Designing a minibinder against a DarT domain-containing protein

The target is a DarT domain-containing protein from Actinomycetes: MPARPTPTEVFHFTHVDHLATIISQGLLADTTAQHSGNLTHEVGNAQIKQQRRQRQVPTDQGLSVADHVPFYFAPRSPMMYSIAKGNVPTYQDGIGRLIYLHSDLDHLYALGYRPILTDRNAALNVAEFRQFVLQDPLEDGFIDWPLMRAKYWKSTDDAPDRRERRMAEALVQGRVGWEAITAISTRNQQVADEVNSILTGARVSLPVNVRGGWYF

The starting minibinder is: MEDFLEDAEEFIKLYRNAKSIKKALDIAEFFAWYVAENPDLVREYIESVEDEETREELRRQFERFEEALRRGDKKGRFEAGMLILAILAR

Folding the sequences together gives this model.
Amino acid sequence: MPARPTPTEVFHFTHVDHLATIISQGLLADTTAQHSGNLTHEVGNAQIKQQRRQRQVPTDQGLSVADHVPFYFAPRSPMMYSIAKGNVPTYQDGIGRLIYLHSDLDHLYALGYRPILTDRNAALNVAEFRQFVLQDPLEDGFIDWPLMRAKYWKSTDDAPDRRERRMAEALVQGRVGWEAITAISTRNQQVADEVNSILTGARVSLPVNVRGGWYF
Amino acid sequence: MEDFLEDAEEFIKLYRNAKSIKKALDIAEFFAWYVAENPDLVREYIESVEDEETREELRRQFERFEEALRRGDKKGRFEAGMLILAILAR
């Protein structure tokens, strides 16, 4: 299996309306955000979020998957696809106002974060967890890097778990500060302009890219 | 050119091996997205096709695809993309 890309990019998508709060308070784990009342839009599937609150992370005793900030290793995730198809009952506004927050494992590690990796959708009982260490090339297939780059990720007869493997995650306990975010990507220029306005108002600066192809 | 051939071969293999109409449509939907992201590669490939009849057929469907893309016509984009994939999968 190929080694992890260097840098190993990771992505978190959220509603653009959350951006100002994320700049000031950081990107919060679901359980932390729920307690603080900071969520204005429930983008995730409520049933999946409940499963994540119940799934224990073996390497972080006493903590669930929902106690971590999640990142995917690629855009155009199965979760975003579900939203685009209207299959998320709590969020029917489509994908156009969702934005990608970029980071990477090397940057997170350098800042002192210690991500926990999953080989697939972390909510599944069969998901395996691994502590990220900087020197690990991750070339043993724990994360399927060709699948992260694949243009088509739905399950096939030969690989019935492809969809779930495509949902491999990097999990960061509790909170990821603004300093860890390296760029923002949007569906179109209209949303990019809104993002730039928010950044200017908060007196911060980051690359903002239009990535229409990262949306369904 | 090499990158397109590798990606297209994967889509063609998936399409030929699809065991239901629903699976074939899913593959075609993702292929149409791929064409929208890589129009210059697709155009270059079409112009390299040796068989004149096939090249003209692909060119016609690609033109329909590009028009649908400009109009924001997602259904038209999907239909033209599916026809491109079907021609390639012959």
């Amino acid at each position: 299996m190929p080694a992890r890309p260097t840098p190993t990019e990771v992505f978190h998508f959220t509603h653009v309306d959350h951006l100002a709060t994320i700049i000031s308070q950081g990107l919060l784990a679901d359980t932390t955000a729920q307690h603080s009342g900071n969520l204005t839009h429930e983008v995730g599937n409520a049933q999946i979020k409940q499963q994540r609150r119940q799934r224990q992370v073996p390497t972080d005793q006493g903590l669930s998957v929902a106690d971590h900030v999640p990142f995917y290793f690629a855009p155009r995730s199965p979760m975003m696809y579900s939203i685009a198809k209207g299959n998320v009952p709590t969020y029917q506004d489509g994908i156009g106002r969702l934005i990608y927050l970029h980071s990477d494992l090397d940057h997170l590690y350098a800042l002192g974060y210690r991500p926990i990796l999953t080989d697939r959708n972390a909510a599944l009982n069969v998901a395996e967890f691994r502590q990220f260490v900087l020197q690990d090339p991750l070339e043993d297939g724990f994360i399927d890097w060709p699948l992260m780059r694949a243009k088509y990720w739905k399950s096939t007869d030969d690989a019935p778990d492809r969809r779930e493997r495509r949902m491999a995650e990097a999990l960061v306990q509790g909170r990821v500060g603004w300093e860890a975010i390296t760029a923002i990507s949007t569906r179109n220029q209209q949303v990019a302009d809104e993002v730039n306005s928010i950044l200017t108002g908060a007196r911060v600066s980051l690359p903002v890219n239009v990535r229409g192809g990262w949306y369904f | 050119m090499e990158d397109f051939l590798e990606d297209a071969e994967e889509f063609i293999k998936l399409y030929r091996n699809a065991k239901s109409i629903k699976k074939a449509l899913d593959i075609a939907e993702f292929f149409a997205w791929y064409v929208a992201e890589n129009p210059d590669l697709v155009r270059e490939y079409i112009e390299s096709v040796e068989d004149e009849e096939t090249r003209e057929e692909l060119r016609r469907q690609f033109e329909r695809f590009e028009e649908a893309l400009r109009r924001g016509d997602k259904k038209g984009r999907f239909e033209a993309g599916m026809l491109i994939l079907a021609i390639l999968a012959r």

Every structure here, and every verdict on whether an edit helps, harms or preserves binding, comes from computation rather than measurement.

What do Y34F and V42S do to the starting design? Binder Tyr34, on helix 2, rests against target Lys151, while Val42, on helix 3, has no lasting contact with the target. By the model, the mutant is far more likely to bind, and it becomes the baseline. Phe34 still lies against Lys151, and Ser42 makes no steady contact. Elsewhere, binder Asp3 gains a salt bridge to target Arg149, and binder Phe11 reaches target Tyr152. A ring without a hydroxyl may suit the lysine's hydrocarbon stem, though either edit could be responsible.

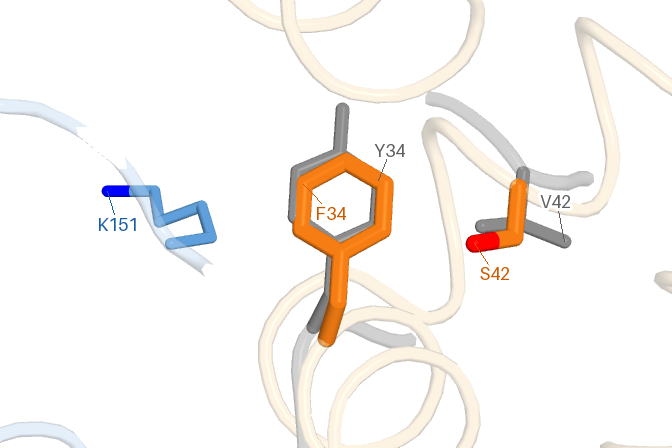
The Y34F and V42S edits with target Lys151, showing old side chains in gray, new ones in orange and target residues in blue. These views use one predicted model apiece and draw its polar contacts as dashes; the description keeps to bonds found in a majority of the models.

How do W33V and N38D fare on this baseline? The binder's Trp33, on helix 2, lies against target Arg76, Gly213 and Phe216, and its loop residue Asn38 has no steady partner. The model finds this mutant more likely to bind, so both edits stay. Val33 keeps the Phe216 contact, Asp38 stays clear of the target, and binder Lys74 and Arg77 gain hydrogen bonds to the Phe216 backbone. The smaller side chain may let them approach, or the added negative charge may suit this basic surface.

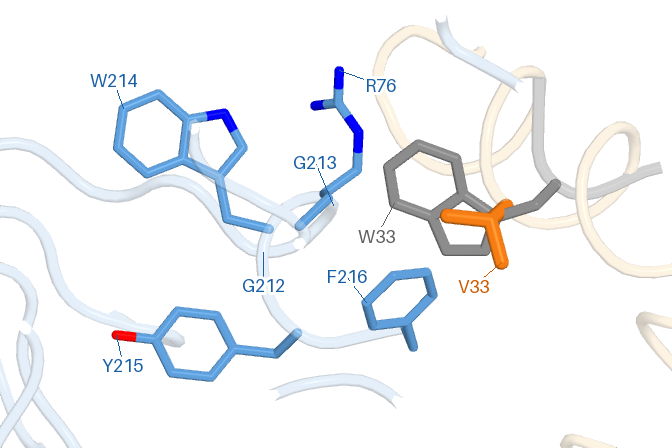
W33V beside target Arg76 and the stretch from Gly212 to Phe216.

What happens with D7N and R77Q? Binder Asp7, on helix 1, sits against target Lys151, and binder Arg77, on helix 5, hydrogen-bonds to the target's Phe216 backbone. Binding becomes far less likely in the model. Asn7 still touches Lys151, but Gln77 loses its hold, and binder Asp26 and Glu29 stop packing against target Tyr152 and Tyr81, respectively. Losing either the arginine's reach or the acid beside a lysine could explain the drop.

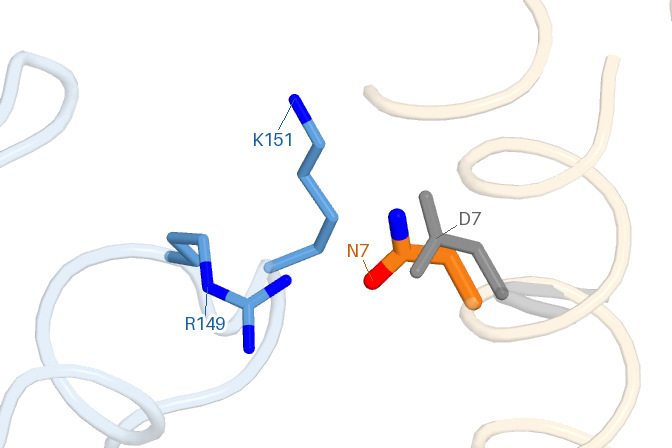
D7N with target Arg149 and Lys151.

What about I27F with E29Q, both on helix 2? Binder Ile27 leans on target Tyr152. Binder Glu29 packs against and hydrogen-bonds to target Tyr81, and forms a salt bridge with target Lys85. This pair is predicted to be much less likely to bind. Phe27 keeps the tyrosine contact, but Gln29 only grazes its partners. Glutamine is about the size of glutamate, which points to the missing charge, although the bulkier ring at 27 may contribute.

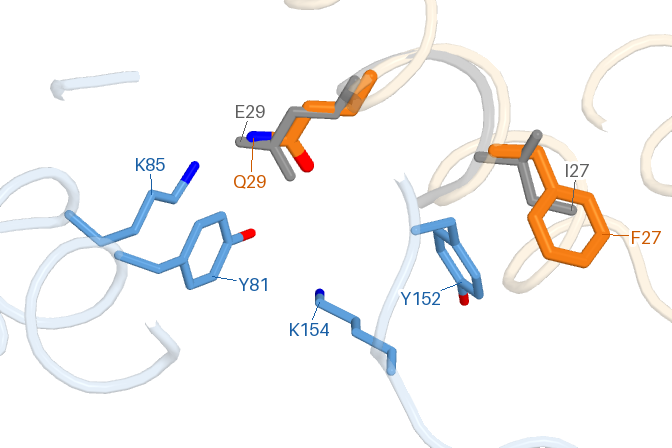
E29Q and I27F with target Tyr81, Lys85, Tyr152 and Lys154.

How does the binder respond to D7F and F30Y? Its Asp7 touches target Lys151, while its Phe30, on helix 2, nestles among target Tyr81, Tyr152, Trp153, Lys154 and Phe216. The computed likelihood of binding falls sharply. No reliable pose emerges, so the new contacts are unknown. The largely aromatic pocket may have no place for a hydroxyl, but the acid at 7 is gone too.

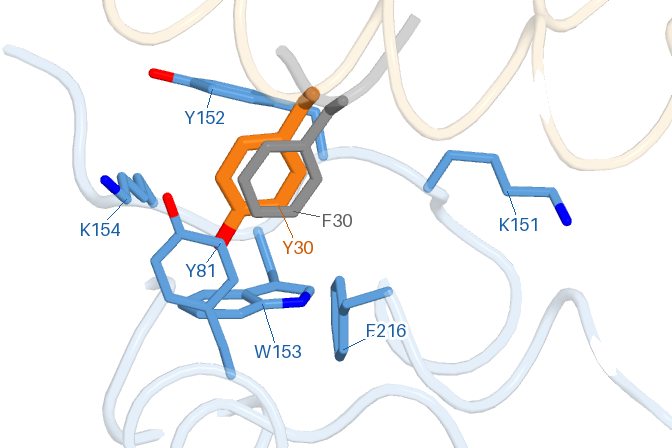
F30Y among target Tyr81, Lys151, Tyr152, Trp153, Lys154 and Phe216.

What if two acids change length, through D3E and E37D? Binder Asp3, on helix 1, now only brushes target Arg149, while binder Glu37, on helix 2, forms salt bridges with target Arg76 and Lys151. The mutant is about as likely to bind as the baseline, by the model, and is not adopted. Glu3 has no steady contact, and Asp37 just skims target Gly213. Binder Asp7 gains a salt bridge to Lys151, perhaps offsetting those lost, while binder Asp26 slips off target Tyr152.

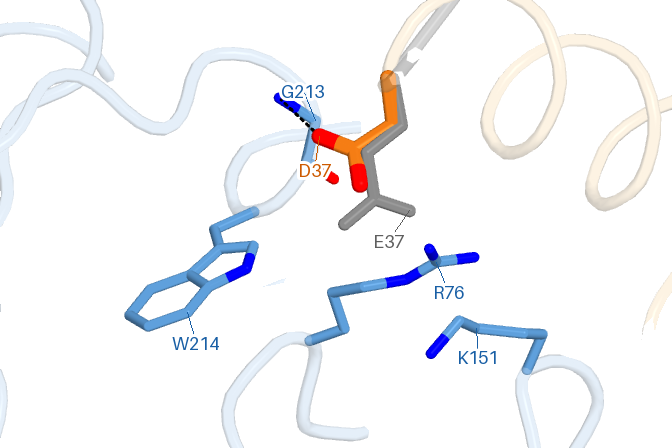
E37D with target Arg76, Lys151, Gly213 and Trp214.

Where do E29I and F30P lead? Binder Glu29 holds target Tyr81 and Lys85, and its neighbor Phe30 fills the aromatic pocket. The model rates the mutant far less likely to bind and cannot place it with confidence. Isoleucine offers no charge, while proline removes the ring and tends to break helices, so either could undo this part of the interface.

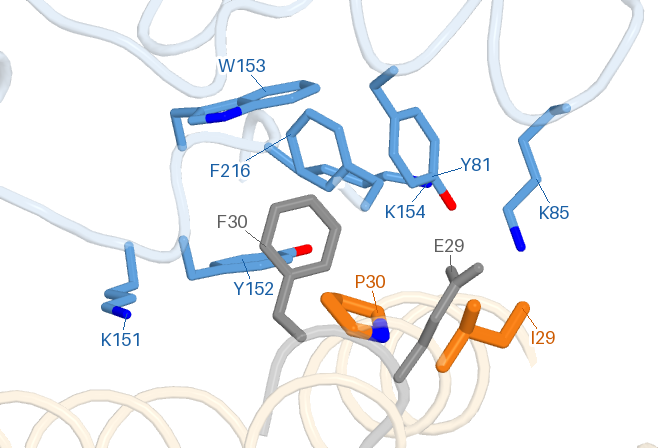
F30P and E29I with target Tyr81, Lys85, Lys151 to Lys154, and Phe216.

What comes of swapping acids for amides with D3Q and E37N? In the baseline, binder Asp3 is at the fringe of target Arg149, and binder Glu37 pairs with target Arg76 and Lys151. Binding is far less likely, according to the model. Gln3 finds no steady partner, while Asn37 packs against target Gly213 and hydrogen-bonds to its backbone. Binder Asp7 again bridges to Lys151, but binder Arg77 lets go of target Phe216. Since acids were tolerated at both positions, the lost negative charge is a likely cause.

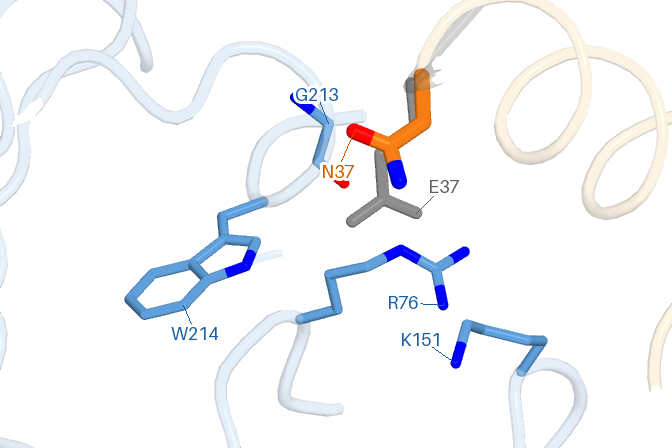
E37N with target Arg76, Lys151, Gly213 and Trp214.

What if K23E accompanies D3E and E37D? Binder Lys23, on helix 2, hydrogen-bonds to the backbone of target Ser155, while Asp3 and Glu37 still face the target's basic residues. This mutant is more likely to bind, by the model, and all three edits enter the baseline. Glu3 grazes target Arg149, Asp37 packs against target Gly213 and bonds to its backbone, and binder Asp7 bridges to target Lys151. The other two edits were neutral as a pair, so K23E appears to make the difference. Glu23 makes only glancing contact with target Tyr152 and Thr156, suggesting that the benefit comes from charge.

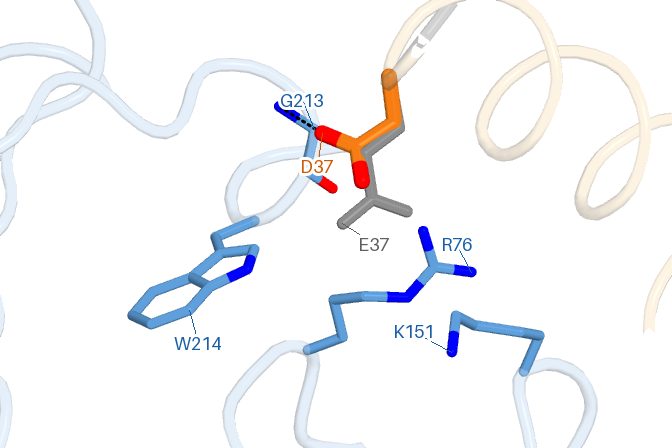
E37D, here in the triple mutant, with target Arg76, Lys151, Gly213 and Trp214.

How do D26L and K74Q compare with the updated baseline? Binder Asp26, on helix 2, packs against target Tyr152 and Lys154, forming a salt bridge with the lysine. Binder Lys74, on helix 5, bonds to the target's Phe216 backbone but sits near the similarly charged target Arg187. The model makes binding much less likely. Gln74 keeps the hydrogen bond without the repulsion, whereas Leu26 has only faint contact with target Tyr81, Tyr152 and Lys154. The lost salt bridge is therefore the stronger suspect.

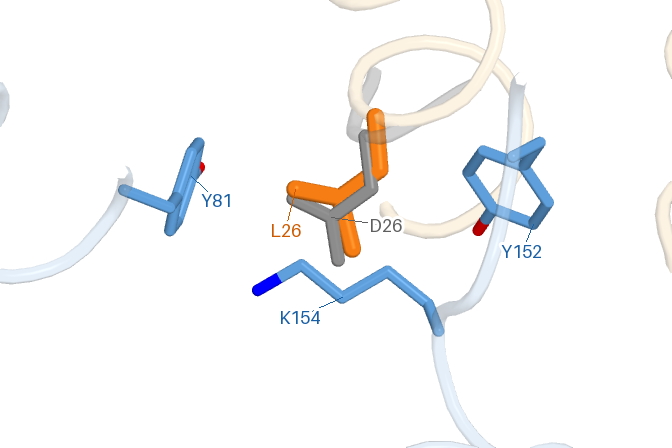
D26L with target Tyr81, Tyr152 and Lys154.

What is the effect of I21Y, F30Q and F34Y on helix 2? Binder Ile21 has no steady target contact, Phe30 occupies the aromatic pocket, and Phe34 rests on target Lys151. Together, the edits leave the binder far less likely to bind in the prediction, which gives no trustworthy pose. The starting design docked with Tyr34, so suspicion falls mainly on a polar glutamine replacing the ring at 30.

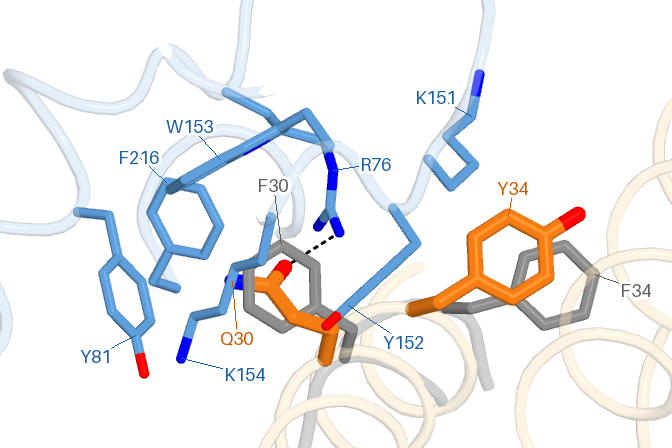
F30Q and F34Y with target Arg76, Tyr81, Lys151 to Lys154, and Phe216.

What follows from E6D and I27E? Binder Glu6, on helix 1, lightly touches target Arg149, and binder Ile27 lies against target Tyr152. The predicted chance of binding drops steeply. The pose shifts, leaving Asp6 without a steady partner and Glu27 just brushing target Lys154. Binder Asp7 and Phe34 move onto Tyr152 and binder Asp37 pairs with target Arg76, but Asp7 loses its salt bridges to target Arg149 and Lys151. A charge is probably a poor substitute for a nonpolar side chain against the tyrosine.

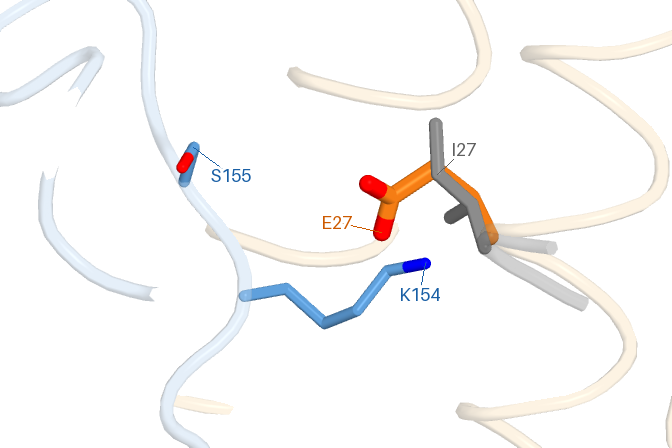
I27E with target Lys154 and Ser155, with the old binder superimposed on the new pose.

How do D7N, E29N and F34L play out? Binder Asp7 bridges to target Arg149 and Lys151, Glu29 engages target Tyr81 and Lys85, and Phe34 covers Lys151. By the model, this combination is far less likely to bind. Asn7 stays against Lys151 without the salt bridges, while Asn29 and Leu34 hardly reach their partners. All three sites weaken, so the loss cannot be pinned on one.

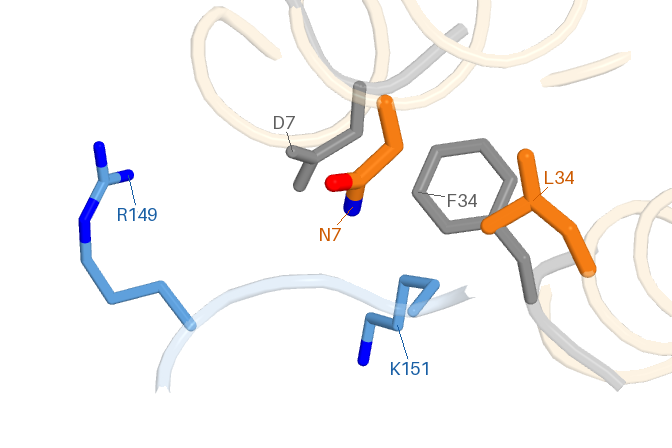
D7N and F34L with target Arg149 and Lys151.

What do S20G and L83Q bring? Neither the binder's Ser20, in a loop, nor its Leu83, on helix 5, is in steady contact with the target. The modelled likelihood of binding is essentially unchanged, and the baseline stands. The new residues also stay off the target, which probably explains the tolerance, although binder Glu29 stops packing against target Tyr81.

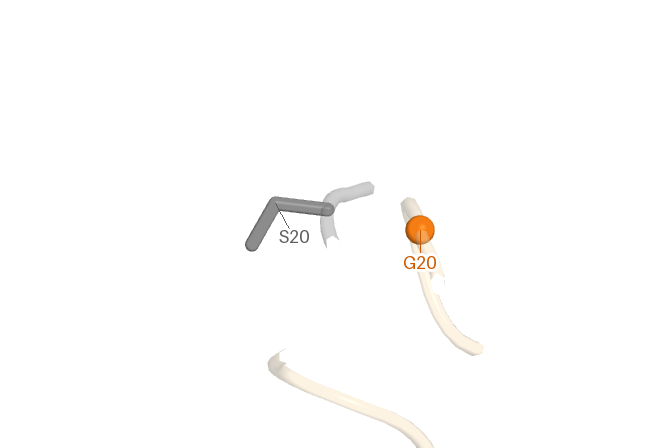
S20G, with no target residue near enough to be drawn.

What about leucines, through F11L and I27L? Binder Phe11, on helix 1, spans target Lys151 and Tyr152, and binder Ile27 also meets that tyrosine. The mutant comes out less likely to bind in the model. Leu27 keeps its contact, but Leu11 reaches only Lys151. The phenyl ring's broader surface may be what lets position 11 cover both residues.

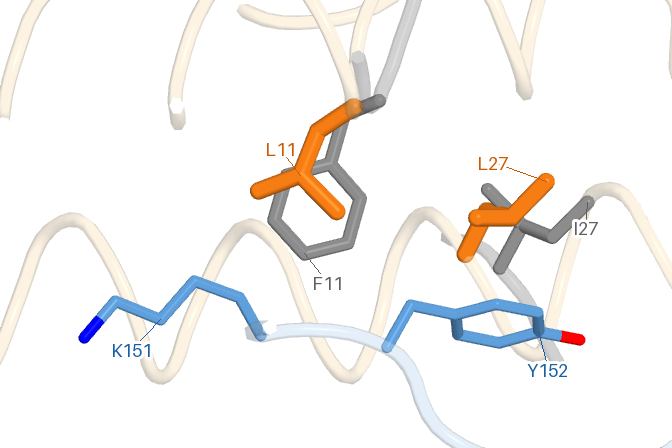
F11L and I27L with target Lys151 and Tyr152.

How does D26W with E29D perform? Binder Asp26 pairs with target Lys154 beside Tyr152, and binder Glu29 links target Tyr81 and Lys85. The model judges it much less likely to bind. Trp26 packs against Tyr152 and Lys154 but cannot form a salt bridge, while the shorter Asp29 keeps Lys85 and loses Tyr81. Both charge and reach seem to matter here, though their effects are not separated.

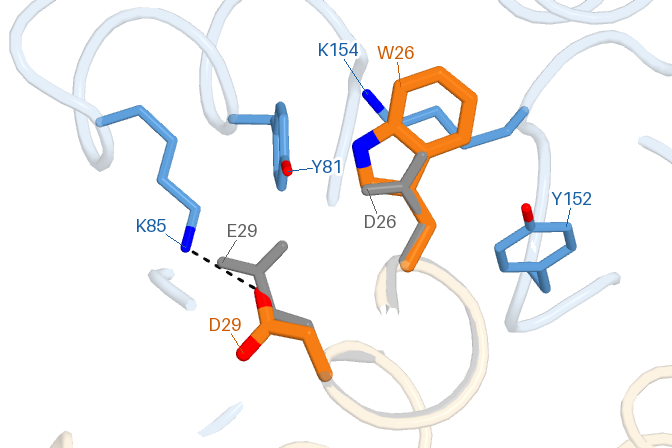
D26W and E29D with target Tyr81, Lys85, Tyr152 and Lys154.

The best design carries D3E, K23E, W33V, Y34F, E37D, N38D and V42S. It has a confidently predicted interface and, by the model, is far more likely to bind than the starting design.

Its sequence is: MEEFLEDAEEFIKLYRNAKSIKEALDIAEFFAVFVADDPDLSREYIESVEDEETREELRRQFERFEEALRRGDKKGRFEAGMLILAILAR

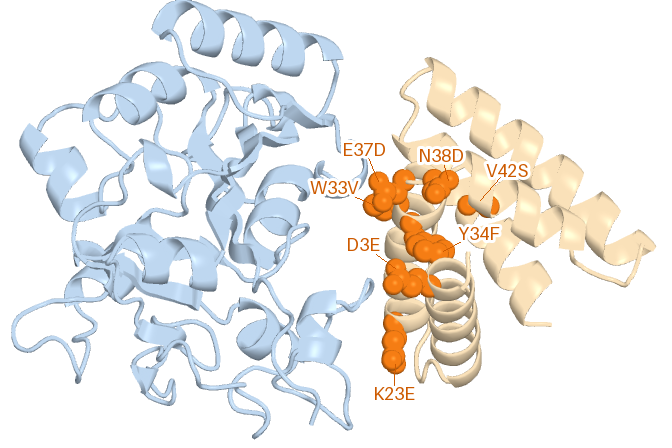
The final complex, with the target in pale blue, the binder in pale orange and side chains that differ from the start as orange spheres.

For this target, the predictions favor a nonpolar center bordered by acids, built mainly on binder helices 1 and 2. Binder Phe30 fills the pocket formed by target Tyr81, Tyr152, Trp153, Lys154 and Phe216. Around it, binder Phe11, Leu14, Ile27 and Phe34 cover target Lys151 and Tyr152, and a compact Val33 meets target Gly213 and Phe216.

At the border, the predictions favor binder Asp7 facing target Arg149 and Lys151, Asp26 facing Lys154, and the longer Glu29 reaching both Tyr81 and Lys85. They also favor acids at binder positions 23 and 37, and hydrogen bonds from binder Lys74 and Arg77 to the target's Phe216 backbone. Because the edits came in groups, these preferences are inferences, but the predictions argue against replacing Phe30, neutralizing the interface acids, shrinking Phe11 or putting a charge at binder position 27.